# Mutations in a minibinder against a Vibrionaceae DUF2069 protein

The target is a DUF2069 domain-containing protein from Vibrionaceae.

Target sequence: MPNSHAIDMAPTTKLWLRTAQIGHFALLAWVLLWHSVISPAAEINPWFLTIAWSVPLLFPIKGLLAQKPYTFAWANFILLLYFLHSLTLVYVDEGERALAIIELLITSITFISNTLYSRLRGRELGLKLKKLSEYKHEEEQRFGS

Starting minibinder sequence: DEIIEKLEKLFKKIEKILLKFFKKYLKYAVKKKAKKNGKKDEKIEEQVEKILKIFSKFLKILFKINMKIILSFVKYYNE

Predicted complex (target, then binder):
Amino acid sequence: MPNSHAIDMAPTTKLWLRTAQIGHFALLAWVLLWHSVISPAAEINPWFLTIAWSVPLLFPIKGLLAQKPYTFAWANFILLLYFLHSLTLVYVDEGERALAIIELLITSITFISNTLYSRLRGRELGLKLKKLSEYKHEEEQRFGS
Amino acid sequence: DEIIEKLEKLFKKIEKILLKFFKKYLKYAVKKKAKKNGKKDEKIEEQVEKILKIFSKFLKILFKINMKIILSFVKYYNE
């Protein structure tokens, strides 16, 4: 049998799932490239910054691949850190502004996709449970003593 | 439910900590750049406060949306 979690998933929900997964890994790759290769810190150990910005993105990966809608909602709290970072640098730093704009765009797309997937999939799962509960109640009234 | 109320309190506490760190980080970054350029702190501080209000409001909205989604999942698990 194929993955049972995909049986009830609408095409629109699946689109946002893929967009959110791509965005999360794109942000991770961008952070790794930014701090290790493109613009390593001059006054602080570049390995420290690379690890510090990469590690929080690693925590939700297992749940993202498992398509658990709860994990996408949780990952959005992590993305708020990247909103803080990118917004600050866009405003303040003329030297790395282009890098920060790219981070802001990736983070924004990923946040919107996470939100939509978690809401749409949560509704699909909640509606299914509600319908099963209604059928059980009607069945008990008709066949129960 | 008692669990939902405890989680809501926890999320509001996390929101305050996040915004506090944002204010500190933004002020630090702006002051460091102003020292490098030799500009006066008074003009920069006005701009920082204006930007802090806008970005803080934006981040609060995003945090609240995400908190509502997570609390809805907790509600379904308790059923």

All structures and binding effects described here are computed rather than measured.

## Step 1: S72A

With S72A, the binder is predicted to bind about as tightly as the starting design, which remains the incumbent, the best design so far and the parent of the next variant. Neither serine nor alanine at this helix 2 position makes steady contact with the target, so removing the hydroxyl costs no evident interaction.

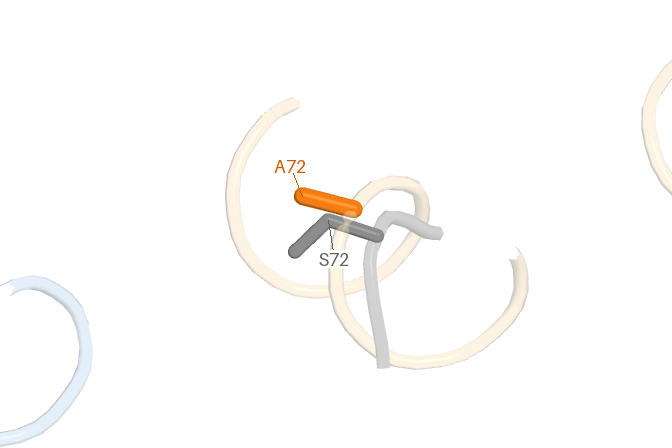
S72A, with the old side chain gray and the new one orange; target residues, blue in other close-ups, are too distant to appear. Throughout, dashed lines are the polar contacts of just the one model drawn; the text follows the consensus of the predictions, so the two can differ.

## Step 2: K50E+N66A

Tighter binding is computed for K50E+N66A, and this variant becomes the incumbent. In helix 2, the binder's Asn66 hydrogen-bonds to target Asn76 and the backbone of Ala73, and lies against Asn76 and Phe77. Alanine keeps only the Phe77 contact, while binder Ile69 gains one with target Ala73. A small nonpolar residue may let the helix settle closer, although Glu50, which stays off the target, could also contribute.

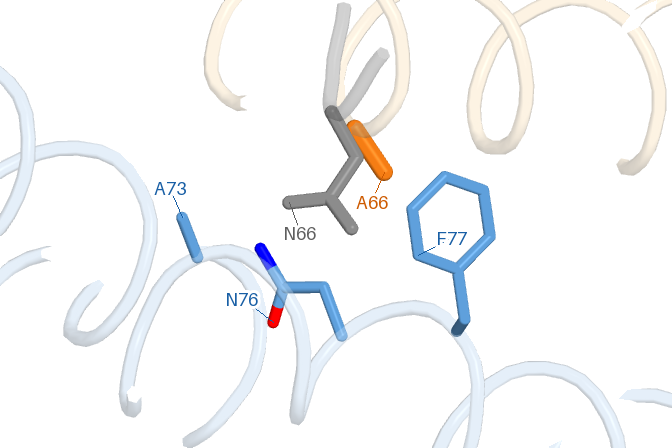
N66A beside target Ala73, Asn76 and Phe77.

## Step 3: Q47Y+M67L

Q47Y+M67L leaves predicted binding essentially as it was, and the incumbent stays. Both helix 2 positions are peripheral. Before and after mutation, residue 47 only grazes target Tyr91 and residue 67 only grazes target Phe77.

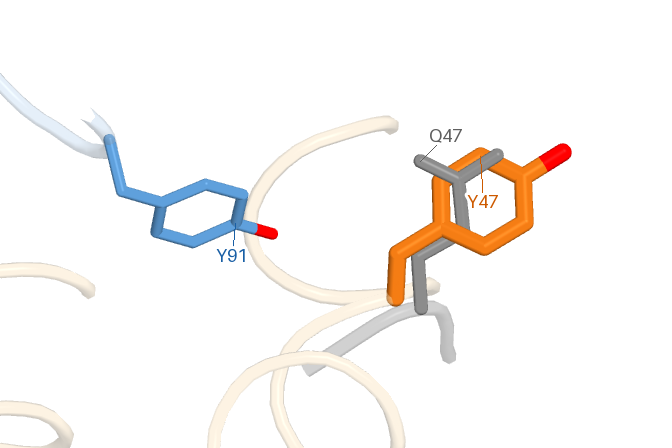
Q47Y near target Tyr91.

## Step 4: A29L+F58K

Carrying A29L+F58K, the binder is expected to bind far worse than the incumbent, and the pair is discarded. In the incumbent, Ala29 of helix 1 touches target Val92, and Phe58 of helix 2 rests on target Phe83 and Leu87. The variant cannot be placed reliably on the target, so its contacts are unknown. A charged lysine facing that hydrophobic patch is a plausible cause, but an effect of the larger Leu29 cannot be excluded.

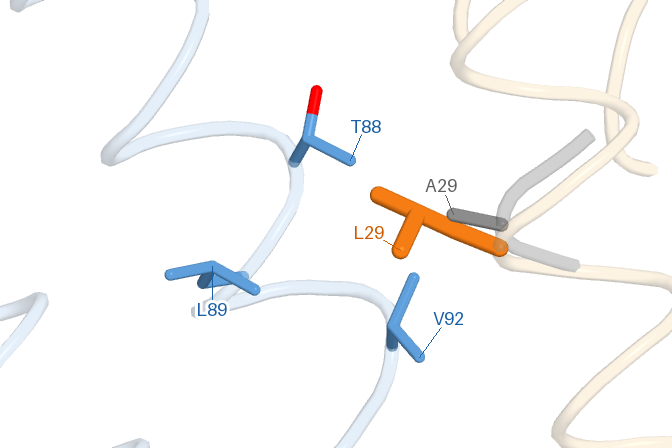
A29L, overlaid on the earlier design's pose, with target Thr88, Leu89 and Val92.

## Step 5: Q47N+L59F+A66P

With Q47N+L59F+A66P, modelled binding is much like that of the incumbent, which is retained. In helix 2, Asn47 remains marginal to target Tyr91, residue 59 trades target Phe83 for Leu80 and Leu84, and Pro66 meets target Asn76 as well as Phe77. Binder Ile65 gains target Thr115, while binder Leu18, Phe21 and Phe73 lose target Leu80, Leu84 and Ala73, respectively. These changes may offset one another. Proline usually strains a helix, yet no net penalty appears in this combination.

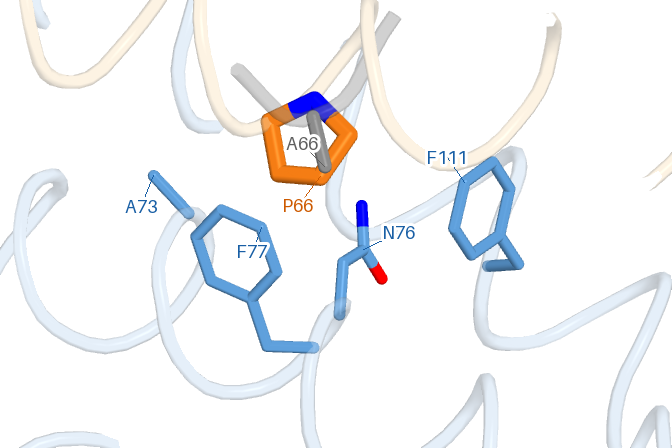
A66P with target Ala73, Asn76, Phe77 and Phe111.

## Step 6: F22L+K68E+E79N

Computation gives tighter binding for F22L+K68E+E79N, and all three mutations are carried forward. Leu22 in binder helix 1 sits against target Leu84, as phenylalanine does. Residue 68 in helix 2 and residue 79 at the binder's C terminus have no lasting target partner in either form. The contacts do not explain the gain, and no single mutation can take the credit.

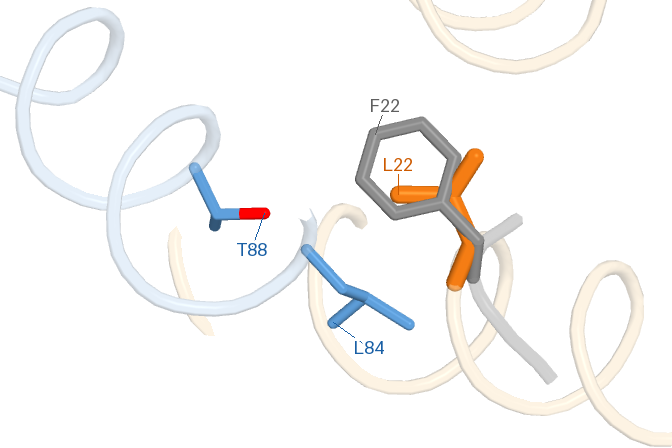
F22L beside target Leu84 and Thr88.

## Step 7: L22D+F73L

The predicted effect of L22D+F73L is to reduce binding, so the incumbent stands. Binder Asp22 still meets target Leu84, but sets a carboxylate against a nonpolar side chain. In helix 2, Phe73 spans target Pro69, Tyr70, Ala73, Ser118 and Gly122, whereas leucine reaches only the first two. Binder Phe55 also exchanges target Tyr91 for Thr88, and binder Tyr76 loses target Leu129. Either the misplaced charge or the reduced coverage could account for the decline.

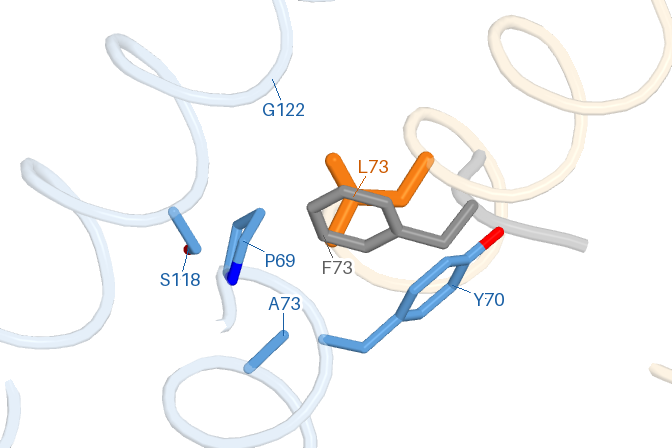
F73L with target Pro69, Tyr70, Ala73, Ser118 and Gly122.

## Step 8: F55K+L59I+L62R

Carrying F55K+L59I+L62R, the binder is predicted to bind far worse than the incumbent, and none of the mutations is kept. The original residues form a hydrophobic stripe along helix 2: Phe55 covers target Leu87 and Tyr91, Leu59 meets target Leu84, and Leu62 nestles among target Leu80, Phe83 and Phe111. No trustworthy bound arrangement emerges for the variant. Burying lysine and arginine here is probably more costly than the conservative L59I, although their effects are not separated.

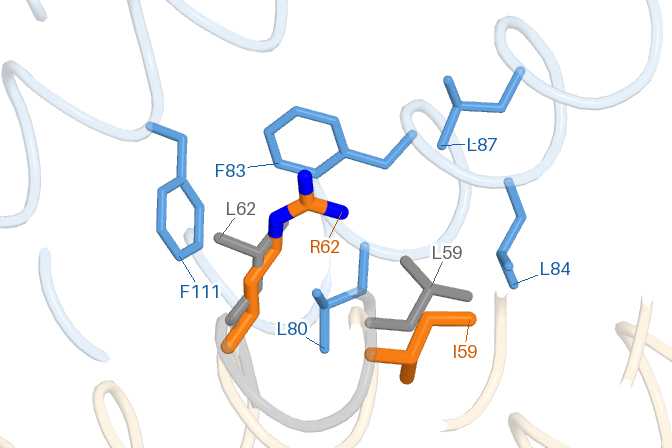
L62R and L59I with target Leu80, Phe83, Leu84, Leu87 and Phe111.

## Step 9: A29Q+N37E

With A29Q+N37E, the binder is modelled to hold the target more tightly and becomes the incumbent. In helix 1, Ala29 touches only target Val92, while the longer glutamine also reaches Thr88 and Leu89. Nearby, binder Lys32 forms a salt bridge with target Glu43, and binder Lys33 gains a hydrogen bond to the backbone of target Asp93 and a contact with Glu94. Binder residue 37 has no steady partner before or after. The wider reach of Gln29 is a reasonable explanation, but the improvement belongs to the pair.

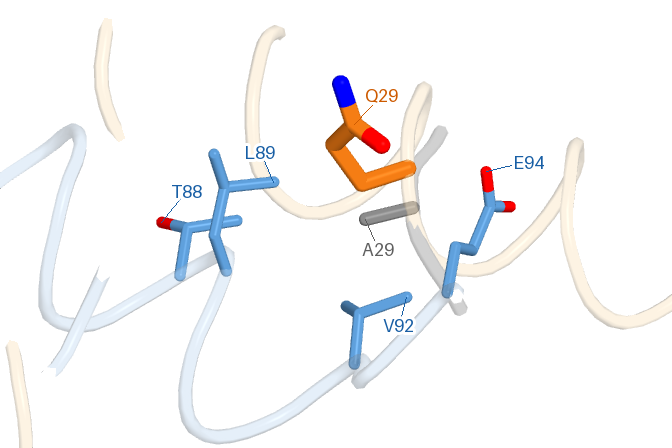
A29Q with target Thr88, Leu89, Val92 and Glu94.

## Step 10: Q29H+F73H

Much weaker binding is computed for Q29H+F73H, which is not adopted. Binder His29 retains the glutamine's partners. His73 keeps target Pro69 and Tyr70 and hydrogen-bonds to the Ser118 backbone, but gives up the packing against Ala73, Ser118 and Gly122. Binder Lys33 also loses target Asp93 and Glu94, and binder Phe21 loses target Leu81. In this background, the new hydrogen bond apparently cannot offset losses at both ends of the interface.

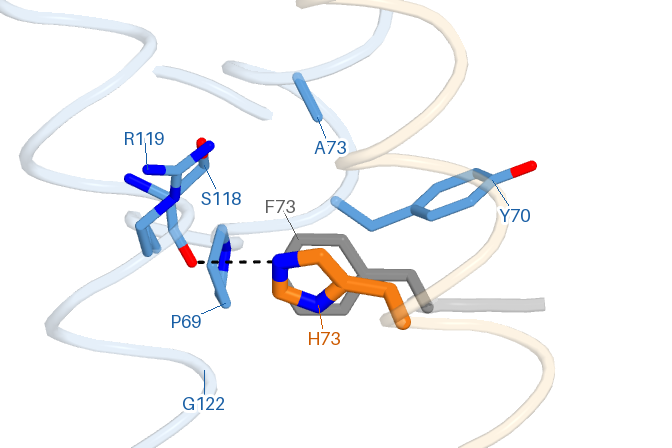
F73H with target Pro69, Tyr70, Ala73, Ser118, Arg119 and Gly122.

## Step 11: L22W+I51W

L22W+I51W sharply reduces predicted binding, and the incumbent is unchanged. Binder Trp22 keeps target Leu84 and adds a hydrogen bond to Thr88, while Trp51 in helix 2 meets target Tyr91 as isoleucine does. Along helix 1, Leu18 gains target Leu84, but Phe21 and Tyr25 both lose it, and Phe21 also loses target Leu81. This suggests that the bulky indoles, one or both, disturb neighboring packing.

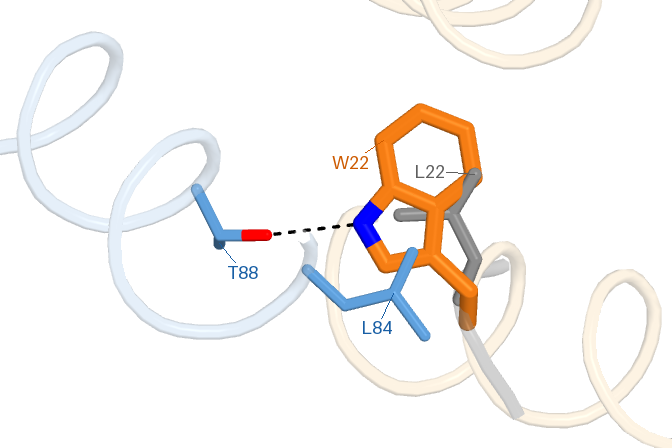
L22W beside target Leu84 and Thr88.

## Step 12: D1S

Carrying D1S, the binder is expected to bind better than the incumbent and replaces it. The binder's N-terminal residue has no persistent target contact as either aspartate or serine. The mutation removes a negative charge, but the contacts offer no explanation for the gain.

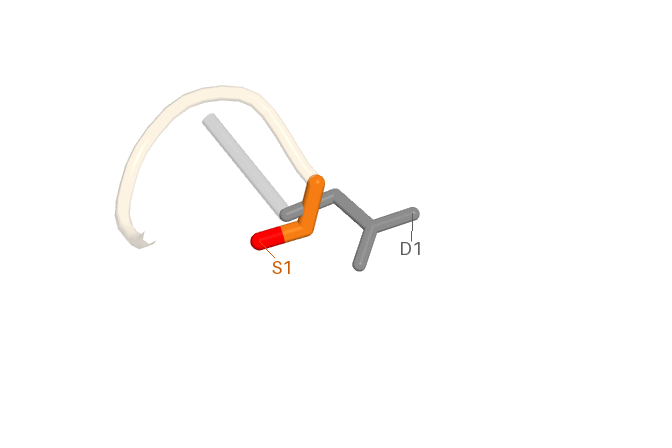
D1S, with no target residue near enough to be drawn.

## Step 13: L22I

With L22I, the binder is predicted to bind more loosely, so Leu22 is retained. Isoleucine still touches target Leu84, but binder Gln29 loses target Val92, and binder Phe55 shifts from target Tyr91 to Thr88. Because the two side chains are isomers, this isolated mutation points to shape: branching closer to the backbone may alter how both helices sit on the target.

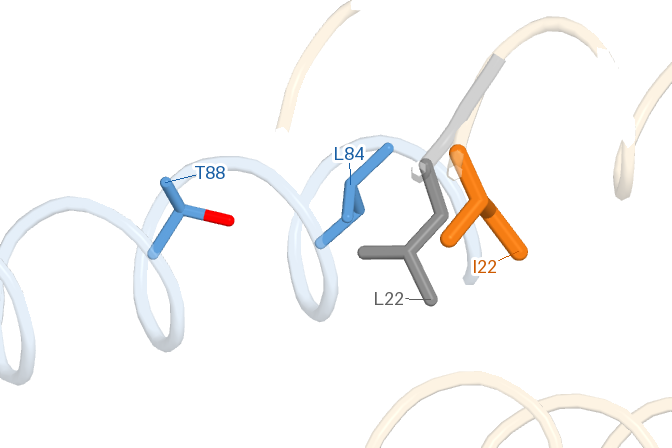
L22I beside target Leu84 and Thr88.

## Step 14: S72A+F73H

Computed binding is far weaker for S72A+F73H, and the variant is dropped. Binder residue 72 stays clear of the target, and His73 again exchanges part of the phenylalanine's packing for a hydrogen bond to the backbone of target Ser118. Binder Tyr25 gains a hydrogen bond to target His85, but binder Lys32 loses its salt bridge to target Glu43, and binder Glu37 approaches the like-charged target Glu94. Since S72A alone is neutral in the starting design, F73H is the likelier cause.

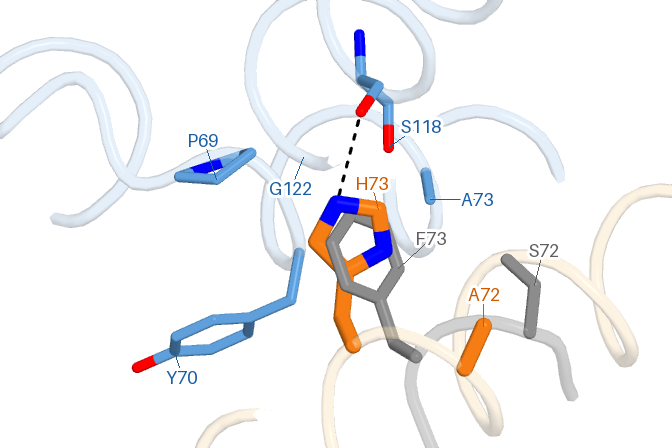
F73H and S72A with target Pro69, Tyr70, Ala73, Ser118 and Gly122.

## Step 15: I4V+I69E

I4V+I69E leaves modelled binding about where it was and is not carried forward. Residue 4 in binder helix 1 engages no target residue in either form. In helix 2, Ile69 lies against target Ala73, Thr115 and Arg119. Glutamate loses Ala73, keeps the other two and forms a salt bridge with Arg119. The charge pair may roughly repay the lost nonpolar contact and the cost of desolvation.

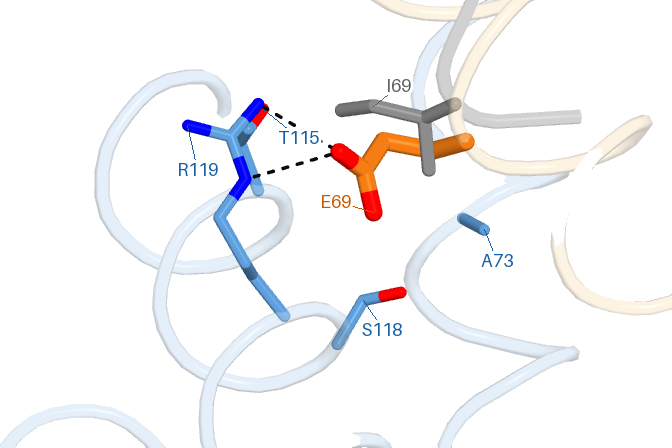
I69E with target Ala73, Thr115, Ser118 and Arg119.

## Step 16: M67K+I69E+F73H

Carrying M67K+I69E+F73H, the binder is predicted to bind much like the incumbent, which stays. Binder Lys67 merely brushes target Phe77, as methionine does, and Glu69 contacts only target Arg119, forming the salt bridge. His73 replaces the phenylalanine's packing with hydrogen bonds to both the backbone and side chain of target Ser118. Histidine is thus tolerated here, unlike in steps 10 and 14. Glu69 and His73, a helical turn apart, may support an alternative polar arrangement, though a role for Lys67 remains possible.

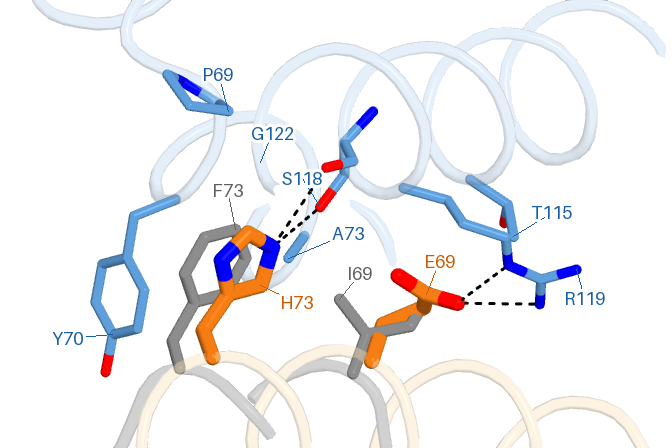
F73H and I69E with target Pro69, Tyr70, Ala73, Thr115, Ser118, Arg119 and Gly122.

## Step 17: Y25W+A66G

With Y25W+A66G, the binder is expected to hold the target more loosely, and neither mutation is kept. In helix 1, Trp25 preserves the tyrosine's contacts with target Leu84, His85 and Thr88 and adds Leu89. Binder Gly66, lacking alanine's methyl group, scarcely reaches target Phe77, and the salt bridge from binder Lys32 to target Glu43 disappears. Lost packing and glycine's low helix propensity may be responsible, but the larger Trp25 could also shift the fit.

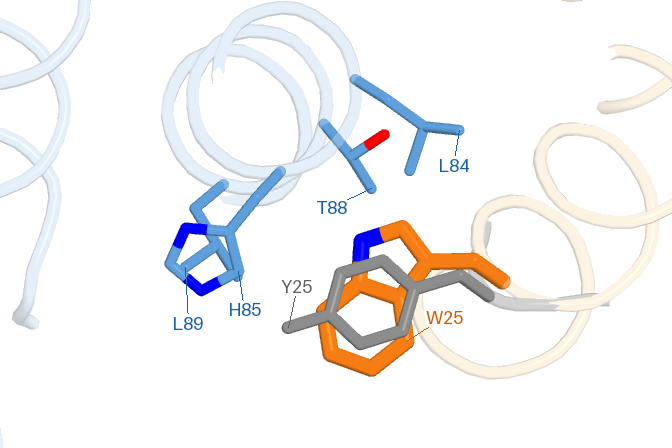
Y25W with target Leu84, His85, Thr88 and Leu89.

## Step 18: I4V+I51A

Essentially unaltered binding is computed for I4V+I51A, so the incumbent remains. Binder Val4 stays away from the interface, Ala51 still touches target Tyr91, and the backbone of binder Gln47 gains a hydrogen bond to that tyrosine. The bulk of isoleucine therefore seems dispensable at position 51.

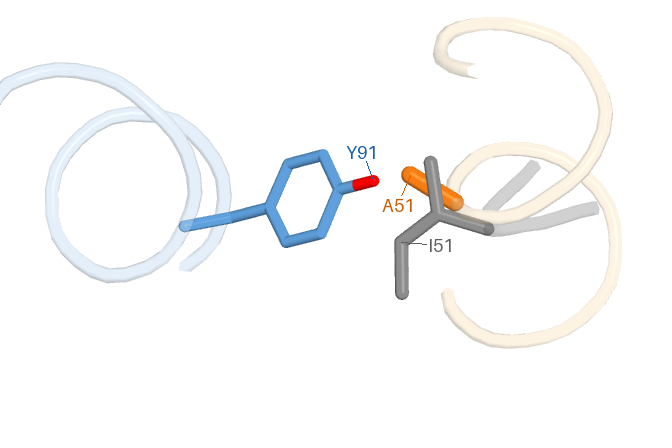
I51A beside target Tyr91.

## The best design and what the predictions favor

The best design arises in step 12 and carries D1S+F22L+A29Q+N37E+K50E+N66A+K68E+E79N. It is predicted to bind far better than the starting design, and its interface is modelled with confidence.

Final sequence: SEIIEKLEKLFKKIEKILLKFLKKYLKYQVKKKAKKEGKKDEKIEEQVEEILKIFSKFLKILFKIAMEIILSFVKYYNN

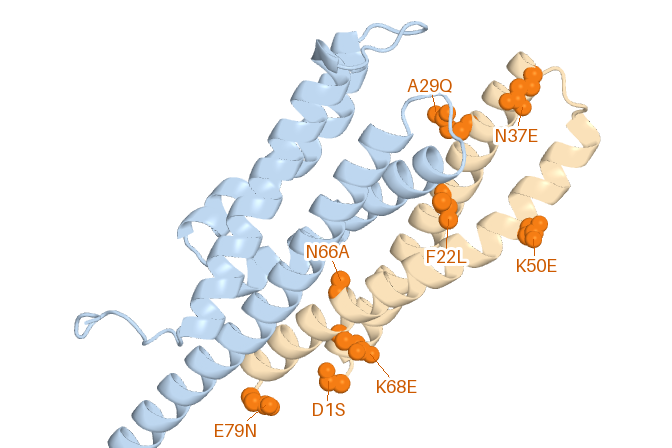
The whole final complex, with the target pale blue, the binder pale orange and side chains that differ from the start as orange spheres.

The predictions favor a broad hydrophobic face built from both binder helices. Phe55, Phe58, Leu59, Leu62 and Phe63 in helix 2 cover target Phe77, Leu80, Phe83, Leu84, Leu87, Tyr91 and Phe111. Phe11, Leu18, Phe21, Leu22, Tyr25 and Leu26 in helix 1 follow the target helix from Phe77 to Thr88. At the edge, longer polar side chains suit the binder: Gln29 reaches target Thr88, Leu89 and Val92, while Lys32, Lys33 and Lys36 meet the target's acidic Glu43, Asp93 and Glu94.

Among the residues tried, the predictions favor leucine at binder position 22, a compact nonpolar residue such as alanine at 66, and phenylalanine at 73. Position 51 tolerates alanine, and position 69 accepts isoleucine or a glutamate paired with target Arg119. They disfavor isoleucine at 22 and, on the evidence of combined mutations only, charges within the hydrophobic face, tryptophans at 22 and 51, Gly66 together with Trp25, and leucine or histidine at 73, with histidine tolerated only alongside M67K+I69E.